Nanobody substitutions against an archaeal retroviral aspartyl protease

Target, a retroviral aspartyl protease from Archaea: MVRRFDRIRIYKDERLLEVDALFDTGSSESYLAERVAEKVGYERYEEPLKVPLAVESYDAEIIGYSTCFLEIAGYRLPTIKALGVIKGLRVDAIVGIDIIEPYEITLEKDRITYKRSPPGPYLF

Starting nanobody, numbered sequentially rather than by an antibody scheme: QVQLVESGGGLVQTGGSLRLSCAASGRTSSLWIMGWFRQAPGKEREFVSSIDWDDGDTFYANSVKGRFTISRDNAKNTVYLQMNSLKAEDTAVYYCAAMKWWTTRPEEAEKYDYWGQGTQVTVSS

Folding the sequences together gives this model.
Amino acid sequence: MVRRFDRIRIYKDERLLEVDALFDTGSSESYLAERVAEKVGYERYEEPLKVPLAVESYDAEIIGYSTCFLEIAGYRLPTIKALGVIKGLRVDAIVGIDIIEPYEITLEKDRITYKRSPPGPYLF
Amino acid sequence: QVQLVESGGGLVQTGGSLRLSCAASGRTSSLWIMGWFRQAPGKEREFVSSIDWDDGDTFYANSVKGRFTISRDNAKNTVYLQMNSLKAEDTAVYYCAAMKWWTTRPEEAEKYDYWGQGTQVTVSS
């Protein structure tokens, strides 16, 4: 499990947001904090989903999903992403392996890079 | 486009209070964050406070917390900075700024798209 922080940009409709994202190879999915999702816009579930968060034995409450475009390390990903919305998440966003692996994102000590140019998605 | 006009600067004694205003005009519906910065002679411009245009959420530099309050009047497209318990080190030109996008780091001056001309605040003992 590897973790690194970097700034990402989120685009939805005419809105642009910049937040701190935790890149976490221990997360199978990508998420937004509720406070961020309120700025972006998201769809609520009627009933929240409870899932274990891999780290800290913390159970997460997924209250909805947001569909948006992401810019990571200066590259705007070409397809819309569906990110789960977590109530009480302590970081602004989590970028999980559902994004890290297809785009071959490399988590270096203090920065995020792409293995290939142009970046993916590459499915192997 | 957006124009920002500050007012309310002046001379005030230590311990006194002053309220700055920043009136926004033009395409103000595109704004996300408005903030205040200040610059004393010979010093770098520093962040003072910001307010989210939409929900009124606020952020303050540590040096002004508890003394300054930022607020917004939606009907007037105006942002205010209430400055209480003023100190000599608060002496500076105060600038209003605005940006068309949202960030969790509103203290970064290079992110702001629009700037006012500034208003002088002088705190004398």

All structures and binding effects here are model predictions, not experimental measurements.

Step 1. R105Q comes out behind the starting design in the prediction. In the binder's CDR3, R105 forms a salt bridge with target D20 and rests against target R7 despite their like charges. Neutral glutamine cannot keep that bridge, a plausible cost, though the variant's placement is too uncertain to confirm it.

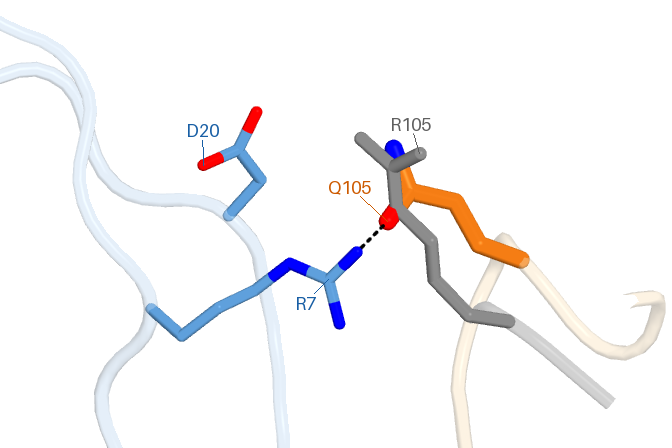
R105Q near target R7 and D20, with the old side chain gray, the new one orange and target residues blue. These views use one predicted model apiece and draw its polar contacts as dashes; the discussion ignores those that don't recur across predictions.

Step 2. The predicted effect of D52W is negative. Binder D52, in CDR2, pairs with K39 on a target helix. Tryptophan removes the charge and adds a bulky ring; with no reliable model of the complex, either could be responsible.

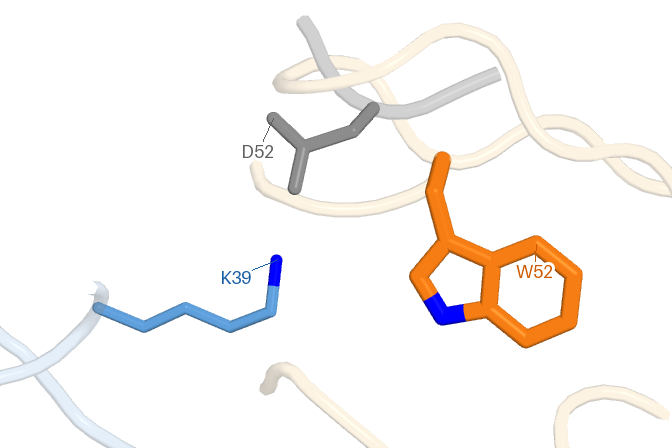
D52W beside target K39.

Step 3. With D52G the modelled interaction gets weaker, and the binding arrangement is uncertain. Since both the smallest and the largest residue fall short here, losing the salt bridge to target K39 is a likelier shared cause than crowding.

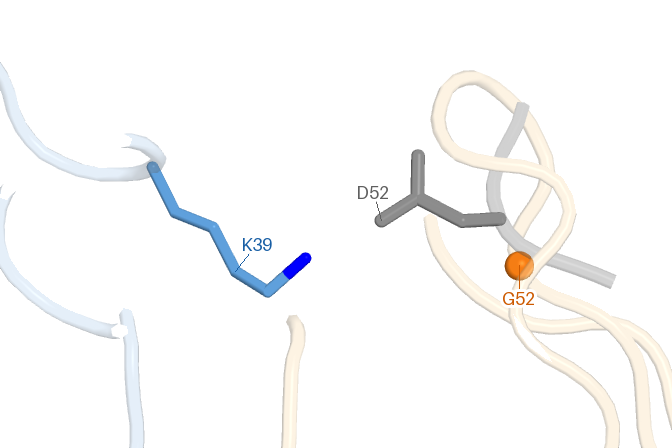
D52G beside target K39.

Step 4. T104S is far superior by the score and becomes the working design. In CDR3, T104 hydrogen-bonds to target R7 and D92, pairs its backbone with that of E18, and leans on V19. Serine keeps the hydrogen bonds, while the V19 contact drops out of this model. Shedding the methyl group may let the hydroxyl and backbone settle more comfortably, but the contacts alone do not explain so large a gain.

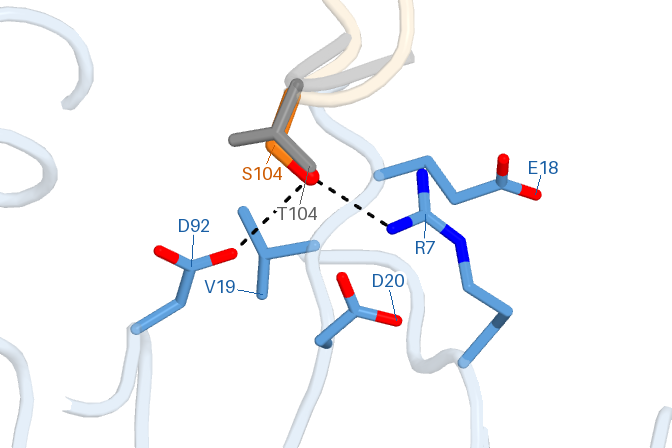
T104S among target R7, E18, V19, D20 and D92.

Step 5. R105L is predicted to be severely damaging relative to the new working design. Leucine might still lie against target R7, but it offers no charge to D20, and the model finds no dependable placement. As with glutamine, the missing salt bridge is a reasonable suspect.

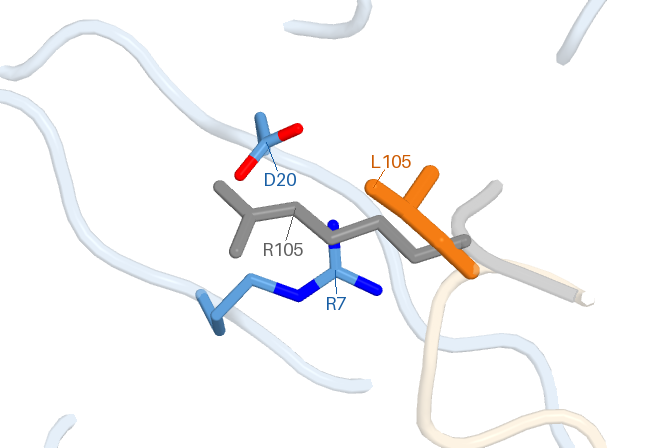
R105L near target R7 and D20, with the variant superimposed on the earlier design's pose.

Step 6. D52G, now combined with S104, comes out far behind in the prediction. The aspartate that paired with target K39 is gone, and the complex is again poorly defined. The CDR3 improvement does not appear to make this CDR2 charge dispensable.

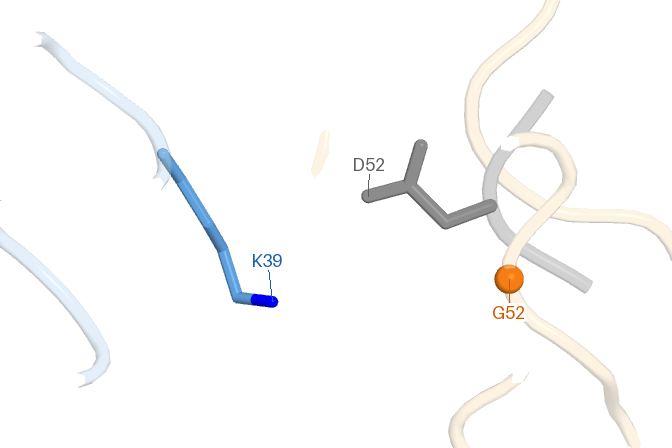
D52G and target K39.

Step 7. R105K makes the modelled interaction much weaker. Lysine stays against target R7, with like charges still close, but loses the salt bridge to D20. Positive charge alone therefore seems insufficient. Arginine's longer reach and broad guanidinium group probably engage D20 in a way that lysine, glutamine and leucine cannot.

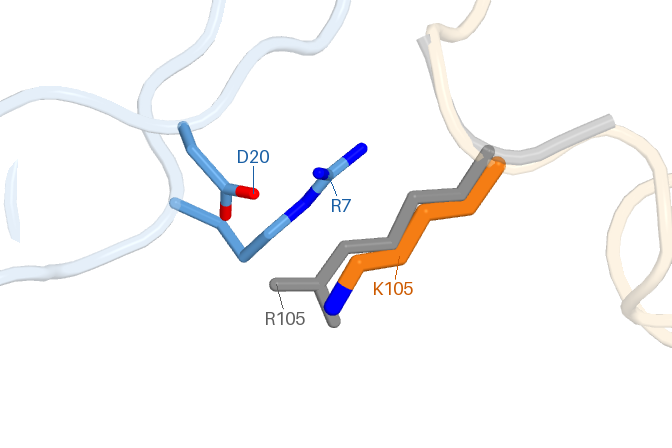
R105K near target R7 and D20.

Step 8. For S104D the predicted effect is strongly negative. Serine's hydrogen bonds to target R7 and D92 and its backbone pairing with E18 cannot be traced in the variant, whose placement is unreliable. Aspartate could attract R7, but it would likely repel D92 and take more room than the hydroxyl.

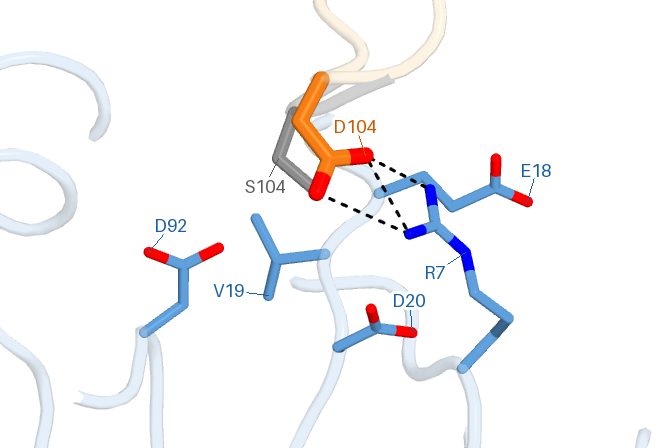
S104D among target R7, E18, V19, D20 and D92.

Step 9. W101I is predicted to be advantageous and joins S104 in the working design. In CDR3, the tryptophan lies against target L16 and E18, whereas isoleucine touches only L16. A compact aliphatic side chain may suit that leucine while leaving the charged E18 less crowded. The gain comes without a new contact at this position, so the explanation is tentative.

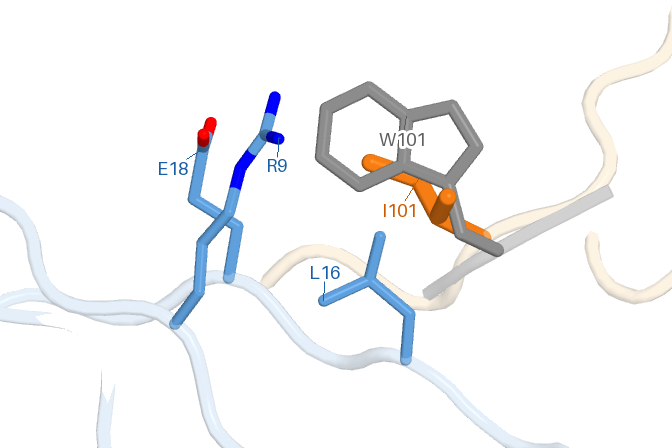
W101I near target R9, L16 and E18.

Step 10. W102L is markedly inferior by the score. Binder W102 makes backbone hydrogen bonds with target L16 and E18, and it nestles against L17, V19 and K39, spanning strand and helix. The leucine variant cannot be placed with any certainty. Its smaller side chain probably covers too little of this surface to hold the backbone pairing in place.

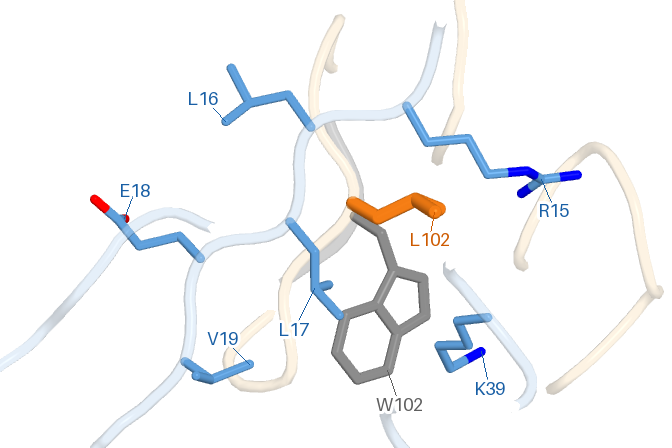
W102L beside target R15, L16, L17, E18, V19 and K39.

Step 11. The modelled interaction gets much weaker with D55T. The CDR2 aspartate forms a salt bridge with target K39, which threonine only grazes. Although binder D52 also pairs with this lysine, the charges do not appear to be redundant.

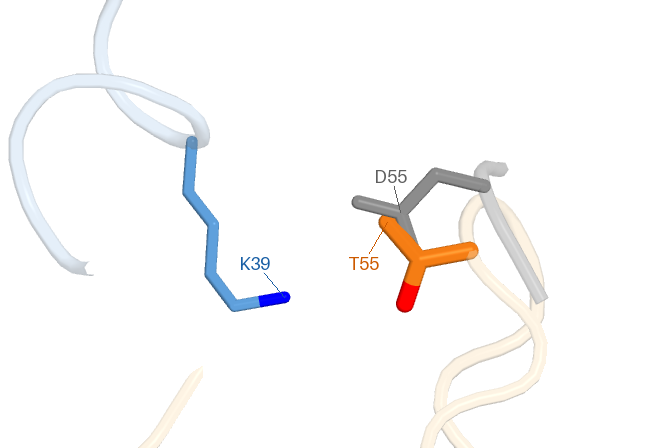
D55T beside target K39.

Step 12. W32D falls far behind in the prediction. In CDR1, W32 rests on target R15 and L17; aspartate gives up both and merely brushes L16. Binder I101 picks up contacts with L17 and E18, but W102 loses its backbone bond to L16 and its contact with V19, and S104 loses its hydrogen bond to R7. The ring thus seems both to cover the target strand and to help position CDR3.

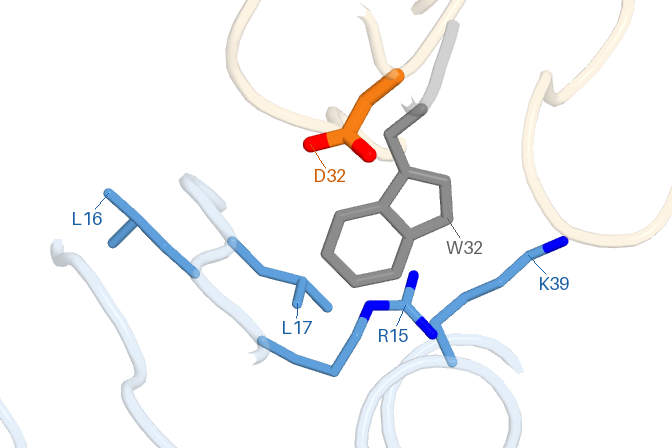
W32D near target R15, L16, L17 and K39.

Step 13. D57K has a large negative predicted effect. In the working design, CDR2 residue D57 also forms a salt bridge with target K39, while lysine makes no lasting contact with the target. Binder D54 now pairs with K39, but this does not make up the difference. The reversal probably costs an attraction and dilutes the loop's negative charge.

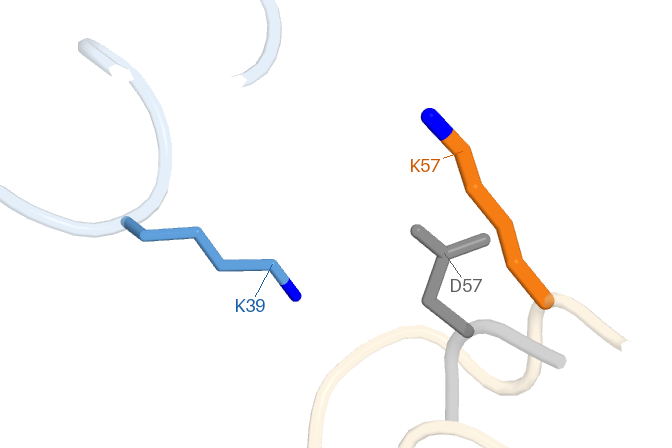
D57K beside target K39.

Step 14. D57E is predicted to be tolerated, with essentially no change, and the working design keeps D57. Glutamate preserves the salt bridge to target K39. Read alongside the lysine variant, this suggests that charge matters more here than exact length.

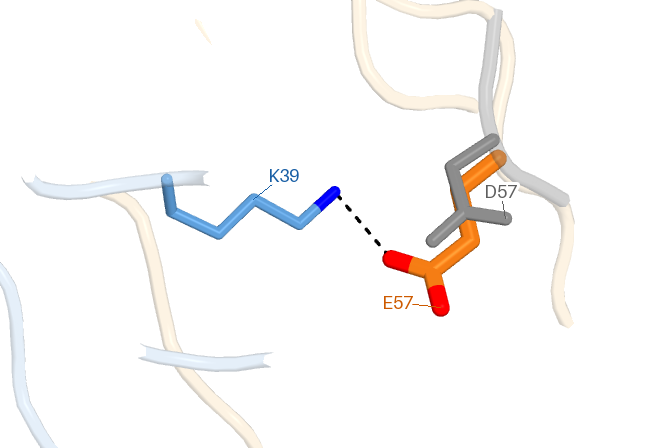
D57E beside target K39.

Step 15. T103F is predicted to be highly damaging. In CDR3, threonine's hydrogen bond to target R7 gives way to a ring lying against R7 and E18. New hydrogen bonds link binder L31's backbone to target R15 and binder W32 to the backbone of target L16, and I101 reaches L17. However, S104 loses its bonds to R7 and the E18 backbone, and D57 loses K39. The bulky ring appears to shift the binder off its favored arrangement.

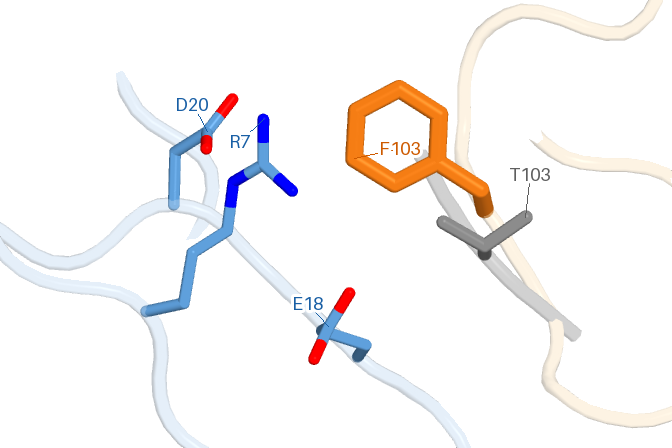
T103F near target R7, E18 and D20.

Step 16. By the score, T103S is far inferior. Serine keeps the hydrogen bond to target R7, and the only other change is that binder E108 moves away from the like-charged target E18, so the contacts do not account for the drop. Threonine's branched shape may steady the loop here, even though the same substitution is favorable at position 104.

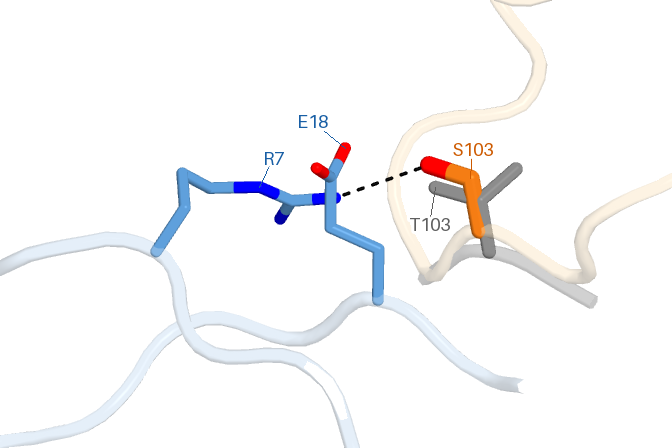
T103S near target R7 and E18.

The best design overall carries W101I+T104S. It comes out far ahead of the start in the prediction, with moderate confidence in the modelled interface.

Final sequence: QVQLVESGGGLVQTGGSLRLSCAASGRTSSLWIMGWFRQAPGKEREFVSSIDWDDGDTFYANSVKGRFTISRDNAKNTVYLQMNSLKAEDTAVYYCAAMKIWTSRPEEAEKYDYWGQGTQVTVSS

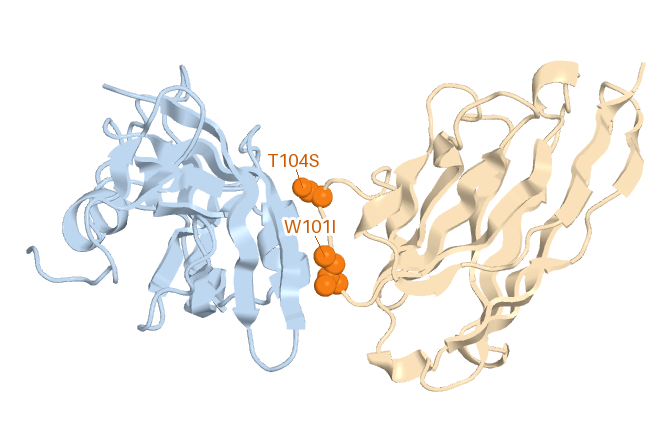
The whole final complex, with the target pale blue, the binder pale orange and side chains that differ from the start as orange spheres.

The predictions favor a binder whose CDR3 runs along the target's R15 to D20 strand, pairing backbones through positions 102 and 104. Tryptophan is favored at binder position 102, against target L17, V19 and K39, and at 32, against R15 and L17. At 101, isoleucine suits target L16 better than tryptophan does. The hydroxyl positions have distinct preferences: threonine at 103 for target R7, and serine at 104 for R7 and D92, where it also touches V19 in the final model. Position 105 favors arginine, reaching target D20.

Around target K39, the predictions favor acidic side chains at binder positions 52, 55 and 57, with either aspartate or glutamate at 57. Binder D54 and K111 form further salt bridges with target R15 and E18, respectively, though neither was varied. The modelled results argue against neutralizing or reversing the acids around K39, replacing W32 or W102 with smaller residues, putting a ring at 103 or an acid at 104, and assuming that close relatives such as lysine and arginine, or serine and threonine, are interchangeable.